User: How can a small protein grip a site made largely of loops and crowded with flexible, positively charged lysines and arginines? The target is a Tubby C-terminal domain-containing protein from Eurotiales, and the design is a 94-residue minibinder.

Target: MESEPSTPDLPVNSPFEKGSSYELVSKGKLRAYEIHSPGPNSSPIYYIESNETLSKSKFDLLLHKGDSKNGVILGVAKRHLRGFTIGLGDPAGEIEGKPIIWEKLERPEKYSHKIYHFDFGKGEQRKTYTFRKSTGRTGRLKSMELRIGGVDEEDGELVAKWIGSSRWNMKNGSLFLADTVKKEQDQSAVREGHANDLEIIVYLTTFAVIESQVRRSKG

Starting binder: GKLIKMVLKGEKENLIKVAKYLIEIKEDNGDTELYLKGSVLSELKKRGYKLGKNIKPDSEDSDKLNVEIDEDISSYAMKELYEMIKEVGVKIIN

The predicted pose of the binder on its target:
């Protein structure tokens, strides 16, 4: 499988701002997604360690702030047959009185990988978010859309879009977040020095799906 | 590459679940070789699924699905496949 050009800025007809780019780094026992901020002065913003399911690691994914596993852990994921258990925060480290928010990223159809959903939010603000893999035009790049709403609500508000670098390569690509995701968290966040929780869960769930698909791929 | 061959035996709806999973793996991994043969694939065609070149409906052995899959498929996919087969009650008979 050959590498594709990795530098498209934004899809021409996307309603989103420029997306965060990413690349899977896999050298020896190191395996991680390096995620960079959008725009011309792109810089590393997140680092997602990926562990082999057969390893003794407690978690399959660990999302760090910054450019390496030395950054603060912002969230974790544990893979299981029907999807993932997602934790917001660092369950292994000392947490200064802050509870871990646990959510489930699940497949509504147990043995199909085309649709995933998770719930997120507190009380009356809690919503279901559903990923669907794109069935767009023949020959288009692989993509996946995250929308508000359950499995039966295909026309909900678009929250995030992932686009791979080629039809067959999911090891590189872009993730675009809607402005409403950013605005909603600004209103609720008093967390100095932390990324907002909705943004974190969107990144973590997206890469949980991407990584599981990459790990199923040949080679 | 070399193919892993197996014959799956089970109830029609459970074989359909396994076939759908395998087709999705092929859709996600275009260079993975996958060959399927069995009567349950006729049902998938009736349900509107597009069957690729190497996925062949069959009018015989309604309780069996023949599978040939690229041996280079990842340990993740193979582990998921075997767990699924066991959970839905499908048996490998070769």
């Amino acid at each position: 499988m050959e590498s594709e050009p990795s530098t498209p800025d934004l899809p021409v007809n996307s309603p989103f701002e420029k997306g965060s780019s990413y690349e899977l780094v896999s050298k020896g026992k190191l395996r991680a997604y390096e995620i960079h901020s959008p725009g011309p002065n792109s810089s590393p913003i997140y680092y997602i360690e990926s562990n082999e399911t057969l390893s003794k690691s407690k978690f399959d994914l660990l999302l760090h702030k910054g450019d390496s596993k030395n950054g603060v852990i912002l969230g974790v994921a544990k893979r299981h047959l029907r999807g993932f258990t997602i934790g917001l925060g660092d369950p292994a480290g000392e947490i200064e009185g802050k509870p871990i928010i646990w959510e489930k990223l699940e497949r509504p159809e147990k043995y199909s990988h085309k649709i995933y959903h998770f719930d997120f939010g507190k009380g009356e603000q809690r919503k279901t978010y559903t990923f669907r893999k794109s069935t767009g035009r023949t020959g288009r790049l692989k993509s996946m859309e995250l929308r508000i709403g359950g499995v039966d609500e295909e026309d909900g508000e678009l929250v995030a879009k992932w686009i791979g670098s080629s039809r067959w390569n999911m090891k590189n690509g872009s993730l675009f977040l809607a402005d409403t995701v950013k605005k909603e968290q600004d209103q609720s966040a008093v967390r100095e020095g932390h990324a907002n929780d909705l943004e974190i869960i969107v990144y973590l769930t997206t890469f949980a799906v991407i990584e599981s698909q990459v790990r199923r791929s040949k080679g | 590459g070399k193919l892993i061959k197996m014959v799956l035996k089970g109830e029609k709806e459970n074989l359909i679940k396994v076939a759908k999973y395998l087709i999705e793996i092929k859709e996600d991994n275009g260079d993975t070789e996958l060959y399927l043969k069995g009567s349950v694939l006729s049902e998938l065609k009736k349900r509107g699924y597009k069957l690729g070149k190497n996925i062949k409906p069959d009018s015989e052995d309604s309780d069996k699905l023949n599978v040939e899959i690229d041996e280079d498929i990842s340990s993740y996919a193979m582990k998921e496949l075997y767990e699924m087969i066991k959970e839905v009650g499908v048996k490998i008979i070769n």

Reply: It has to compensate those side chains for the water and freedom of movement they give up. All structures and binding outcomes here are computational estimates, and none has been measured. Each candidate is compared with the baseline, the best design so far.

User: Binder Glu24, in helix 1, hydrogen-bonds to target Ser112 and the His113 backbone, and rests against Ser112 and Lys114. After Glu24Ile, how well does the design bind?

Reply: Probably far less well, and no reliable complex is predicted. Isoleucine's side chain cannot form hydrogen bonds, which likely costs the binder its hold on this loop.

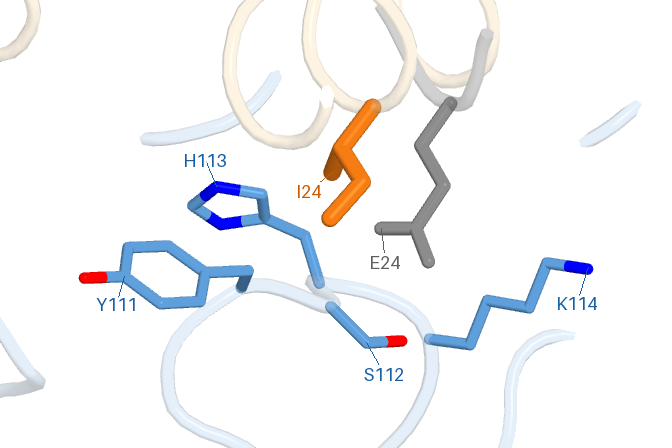
Glu24Ile, with the old side chain gray, the new one orange, and target Tyr111, Ser112, His113 and Lys114 blue. Here and below, any dashes link polar atoms that lie close in one sampled model; the discussion ignores those that don't recur across predictions.

User: Ile25Leu changes a helix 1 residue with no consistent target contact. Is binding better or worse?

Reply: Better, by prediction, so this becomes the baseline. Leu25 only grazes target Arg216, while binder Glu80 and Glu87 settle against target Tyr111 and binder Val88 leaves it. Leucine may act indirectly, by adjusting how the helices sit.

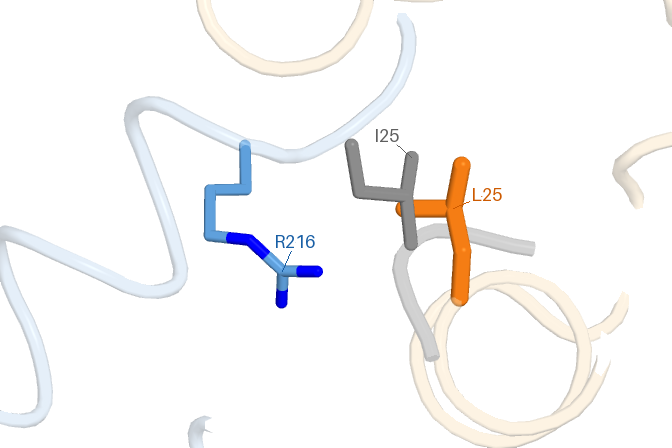
Ile25Leu beside target Arg216.

User: Tyr21Arg/Glu24Arg/Glu27Asn replaces Glu24 and two helix 1 neighbors. Tyr21 lies against target Tyr111, and Glu27 pairs with target Lys114 while its backbone bonds to Lys142. What is the net effect?

Reply: A large predicted loss, with no dependable placement of the binder. Removing acids and adding arginines plausibly repels this positive surface, though no single substitution can be blamed.

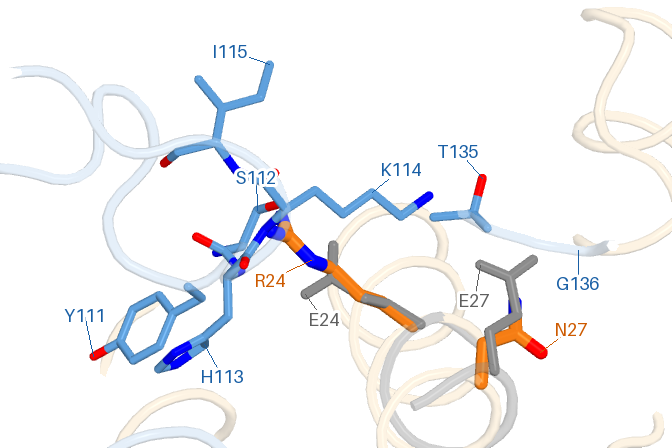
Glu24Arg and Glu27Asn overlaid on the earlier pose, near target Tyr111, Ser112, His113 and Lys114.

User: Binder Met84, in helix 3, leans on target Tyr111. Does Met84Leu compromise binding?

Reply: No, it is a predicted improvement and is carried forward. Leu84 touches the same residue, so the contacts alone don't explain the gain. A less flexible side chain may pay less to settle there.

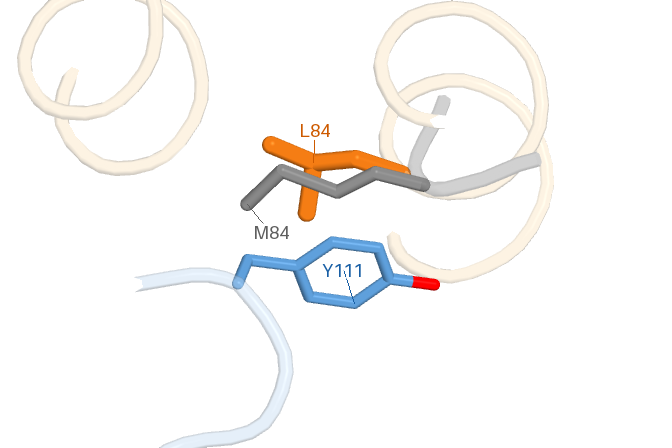
Met84Leu beside target Tyr111.

User: Gly30, in a binder loop, brushes target Trp168. Is Gly30Pro deleterious?

Reply: No, it is predicted to be neutral, and the baseline stays. Pro30 finds no lasting contact, and binder Asn29 loses target Ser217 and the Arg216 backbone, suggesting those contacts are dispensable here.

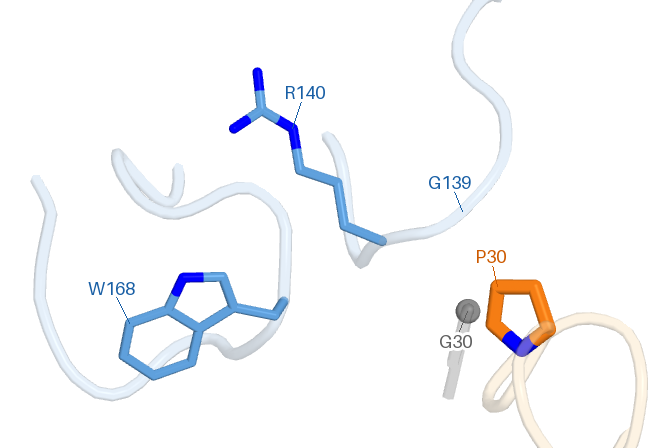
Gly30Pro with target Gly139, Arg140 and Trp168.

User: Glu60Ser alters a loop residue that doesn't engage the target. How well does this candidate bind?

Reply: About as well as before, by prediction, leaving the baseline unchanged. Ser60 doesn't engage the target either, and likely lies outside the interface.

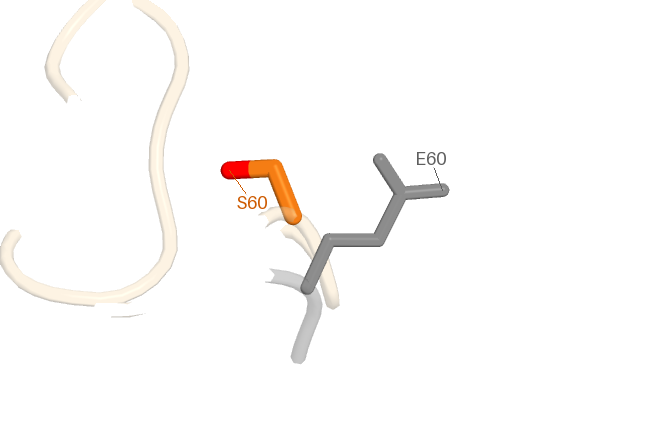
Glu60Ser, with the old binder overlaid on the new pose and no target residue close enough to draw.

User: Gly30Pro/Arg47Lys/Glu87Asp combines the loop proline with changes in helices 2 and 3. Arg47 has no regular target partner, while Glu87 forms a salt bridge with target Lys110 and both hydrogen-bonds to and rests on Tyr111. Better or worse?

Reply: Neither; predicted binding is about equal, and nothing is kept. Asp87 preserves those contacts, suggesting a shorter acid can serve. Lys47 stays unengaged, and Pro30 skims target Lys142, Arg167 and Trp168. New salt bridges, from binder Lys20 and Asp72 to target Glu109 and Lys218 respectively, may offset contacts lost by binder Glu24.

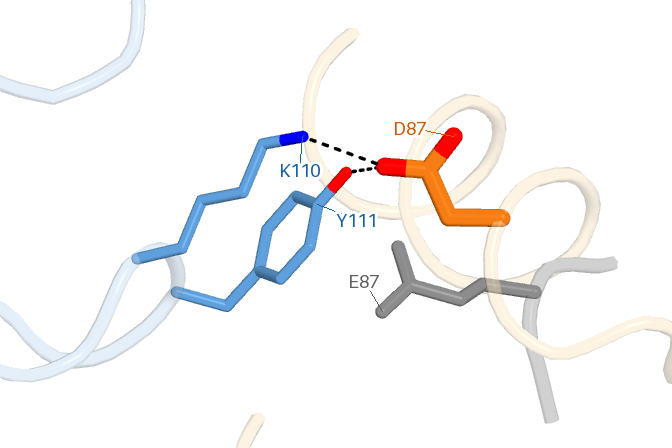
Glu87Asp with target Lys110 and Tyr111.

User: What is the net effect of Glu87Met, replacing that same partner of target Lys110 and Tyr111?

Reply: A large loss in computed binding. Methionine lies against both, but without the salt bridge or hydrogen bond. Packing alone apparently cannot replace the acid.

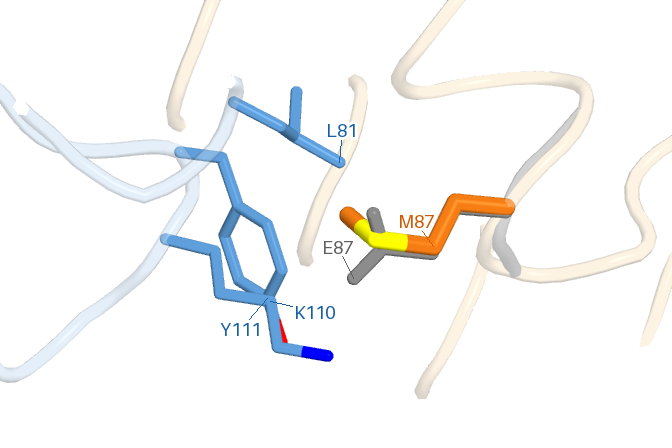
Glu87Met, with the old binder overlaid on the new pose, near target Leu81, Lys110 and Tyr111.

User: Binder Tyr76, in helix 3, rests on target Arg215 and Arg216. Does Gly30Trp/Tyr76Glu/Leu84Ile, which also changes the neighbors of target Trp168 and Tyr111, compromise binding?

Reply: Yes, predicted binding weakens. Yet Trp30 lies against target Trp168, Glu76 pairs with target Arg215, and Ile84 still touches target Tyr111. Binder Tyr21 loses its contact with Tyr111, which may contribute, but the three effects cannot be separated.

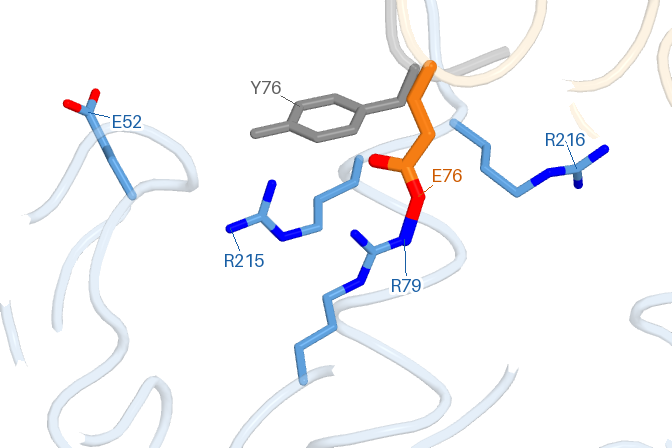
Tyr76Glu with target Glu52, Arg79, Arg215 and Arg216.

User: Tyr21Leu/Glu83Asp/Glu87Gly changes residues that all touch target Tyr111, though Glu83 in helix 3 does so only faintly. Is it deleterious?

Reply: Yes, severely in the prediction, which gives no trustworthy arrangement. Losing the acid at position 87 is a likely contributor, and glycine may also loosen the helix.

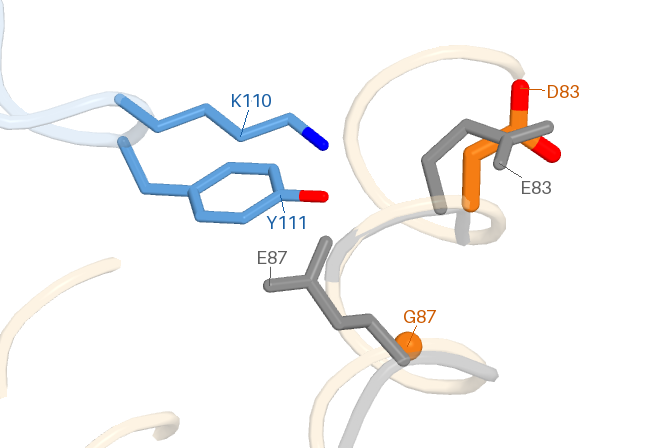
Glu87Gly and Glu83Asp overlaid on the earlier pose, near target Lys110 and Tyr111.

User: Glu27Gln/Asp72Tyr/Tyr76Lys replaces the partner of target Lys114, a loop residue against target Lys218, and the ring on target Arg215 and Arg216. How well does it bind?

Reply: Probably far less well; no convincing complex is modelled. Removing two acids and adding a lysine likely makes a poor match for this basic site.

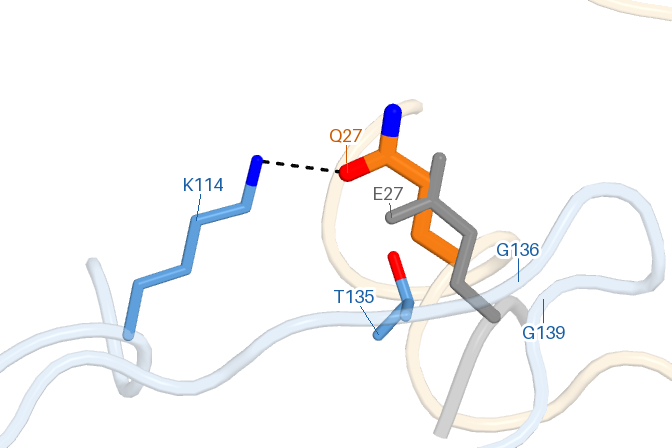
Glu27Gln with target Lys114, Thr135, Gly136 and Gly139.

User: Does Tyr76Asp, changing only that ring on target Arg215 and Arg216, leave binding better or worse?

Reply: Neither; computed binding looks about equal, and Tyr76 stays. Asp76 only grazes target Arg79 and Arg215. New hydrogen bonds, from binder Tyr21 to target Arg216 and from the binder's Asp28 backbone to target Gln213, may compensate.

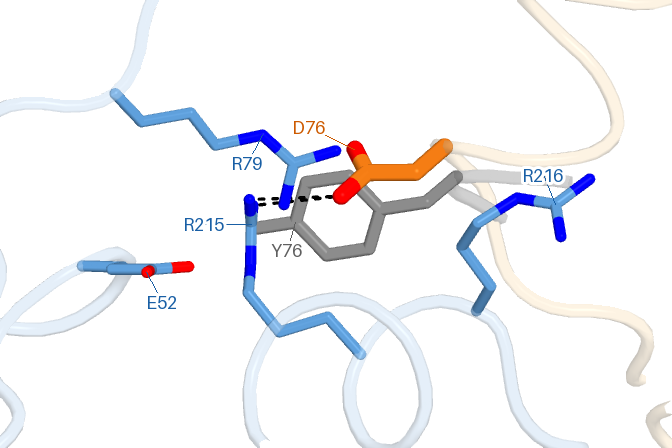
Tyr76Asp with target Glu52, Arg79, Arg215 and Arg216.

User: Binder Lys20 in helix 1 and Ser75 in helix 3 lack consistent target contacts, while Gly30 brushes target Trp168. What is the net effect of Lys20Met/Gly30Pro/Ser75Lys?

Reply: A predicted gain, and all three join the baseline. The binder shifts: its Met20 and Lys17 meet target Tyr111, Pro30 rests on target Arg140, and Lys75 stays unengaged. Binder Asp31 and Asp72 gain salt bridges with target Arg140 and Lys218 respectively. These additions plausibly help, but proline alone is predicted to be neutral, and no single substitution can take the credit.

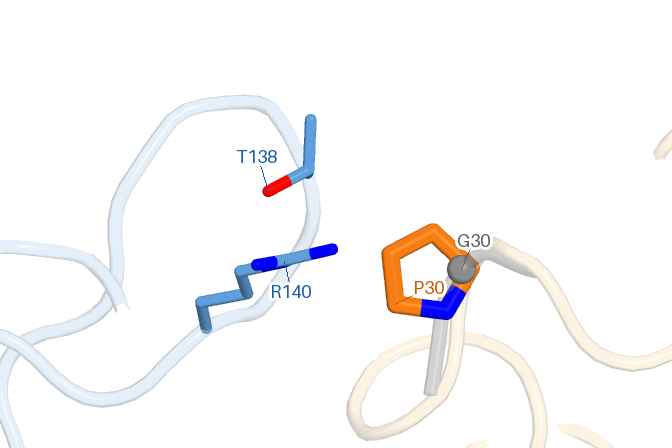
Gly30Pro, with the old binder overlaid on the new pose, near target Thr138 and Arg140.

User: Binder Glu80, in helix 3, now pairs with target Arg107 and both touches and hydrogen-bonds to His113. Does Glu80Gln compromise binding?

Reply: Yes, the expected loss is large. Gln80 rests on target Arg216 instead, and binder Asp31 loses its salt bridge. Glutamine is nearly the same size, so the charge is probably what matters.

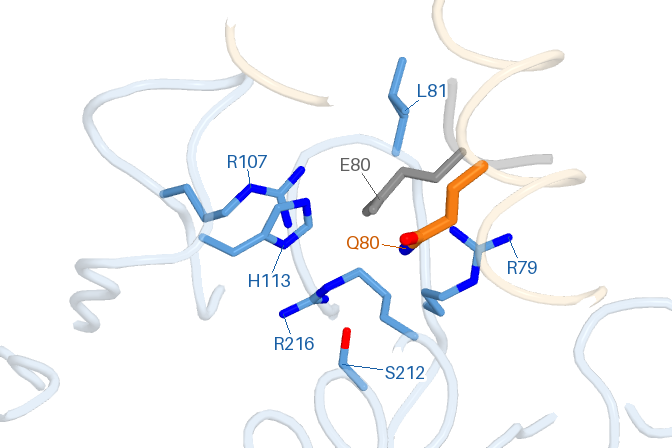
Glu80Gln with target Arg107, His113 and Arg216.

User: In this baseline, Tyr76 lies across target Arg79, Arg215 and Arg216. Is Tyr76Asp deleterious here?

Reply: Yes, by prediction. Asp76 just skims target Arg215, and the binder moves, so its Lys17, Met20 and Pro30 lose their contacts. The ring may support this particular pose, which would explain why the same substitution is tolerated in the previous baseline.

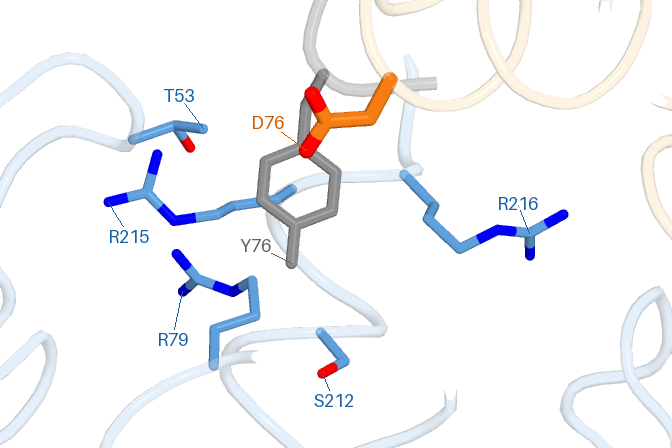
Tyr76Asp with target Arg79, Ser212, Arg215 and Arg216.

User: Binder Glu87 now forms salt bridges with target Arg82 and Lys110 and touches Leu81. After Glu87Trp, how well does the design bind?

Reply: Less well, according to the prediction. Trp87 keeps only packing against target Lys110, which seemingly cannot make up for the lost salt bridges.

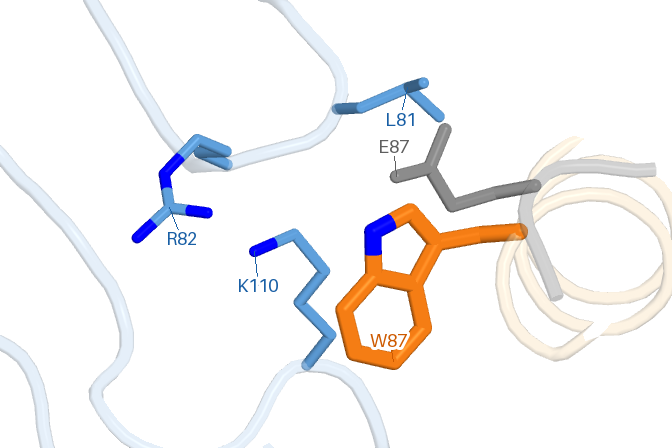
Glu87Trp with target Leu81, Arg82 and Lys110.

User: Tyr21Leu/Ile73Tyr/Glu87Leu replaces a neighbor of target Tyr111, an unengaged loop residue, and that same acid. Better or worse?

Reply: Far worse in the prediction, with no reliable placement. That fits the other candidates lacking an acid at position 87, though the accompanying substitutions may contribute.

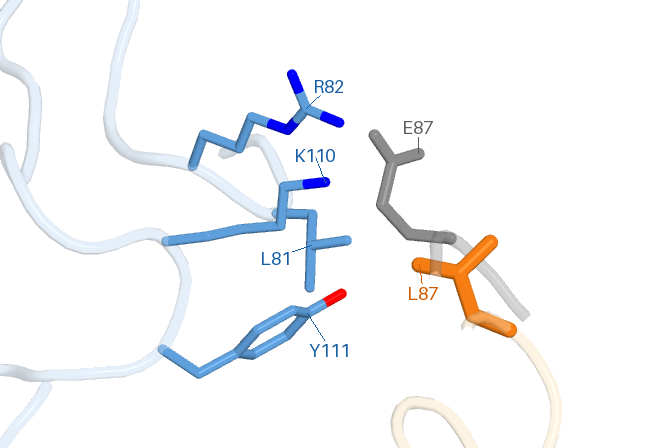
Glu87Leu with target Leu81, Arg82, Lys110 and Tyr111.

User: Binder Glu27 pairs with target Lys114, Ala77 in helix 3 grazes target Arg216, and Leu84 rests on target Lys110 and Tyr111. What is the net effect of Glu27Asp/Ala77Tyr/Leu84Gly?

Reply: A large computed loss, with no credible complex. Aspartate may fall short of its partner, tyrosine may crowd the interface, and glycine removes a packing side chain. Which matters most is unresolved.

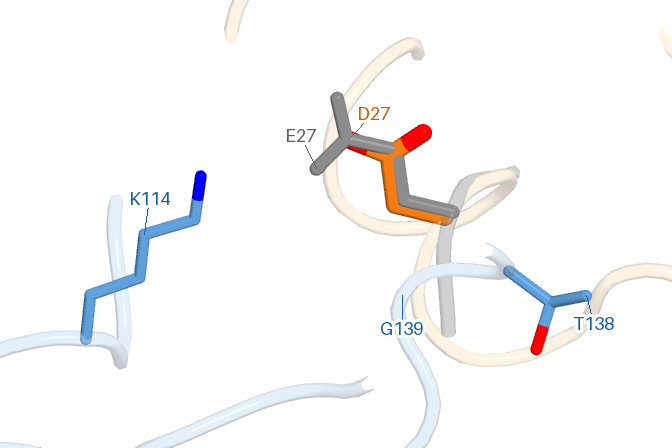
Glu27Asp overlaid on the earlier pose, near target Lys114, Thr138 and Gly139.

User: Which design comes out best, and what does this target want?

Reply: The best carries Lys20Met/Ile25Leu/Gly30Pro/Ser75Lys/Met84Leu. It is predicted to bind far better than the start, with a confidently modelled interface.

Final binder: GKLIKMVLKGEKENLIKVAMYLIELKEDNPDTELYLKGSVLSELKKRGYKLGKNIKPDSEDSDKLNVEIDEDISKYAMKELYELIKEVGVKIIN

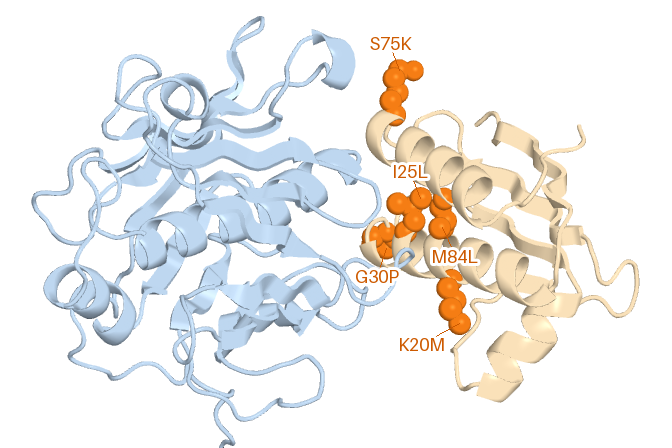
The final complex, with the target pale blue, the binder pale orange, and side chains that differ from the start as orange spheres.

The predictions favor well-placed acids on binder helices 1 and 3: Glu24 for hydrogen bonds to target Ser112 and the His113 backbone, Glu80 for target Arg107 and His113, and Glu87 for target Arg82 and Lys110. Binder Glu27, Asp31, Asp72 and Glu83 add salt bridges whose individual worth is untested.

They also favor nonpolar packing around target Tyr111, supplied by binder Met20, Tyr21 and Leu84, along with leucine at position 25 and, in the final pose, Tyr76 across the target's arginines.

They disfavor trading the key acids for uncharged side chains, whether greasy or similar in shape. Combinations that remove acids while adding positive charge, or put glycine into helix 3, also fare poorly. Extra negative charge is no automatic gain, as position 76 shows.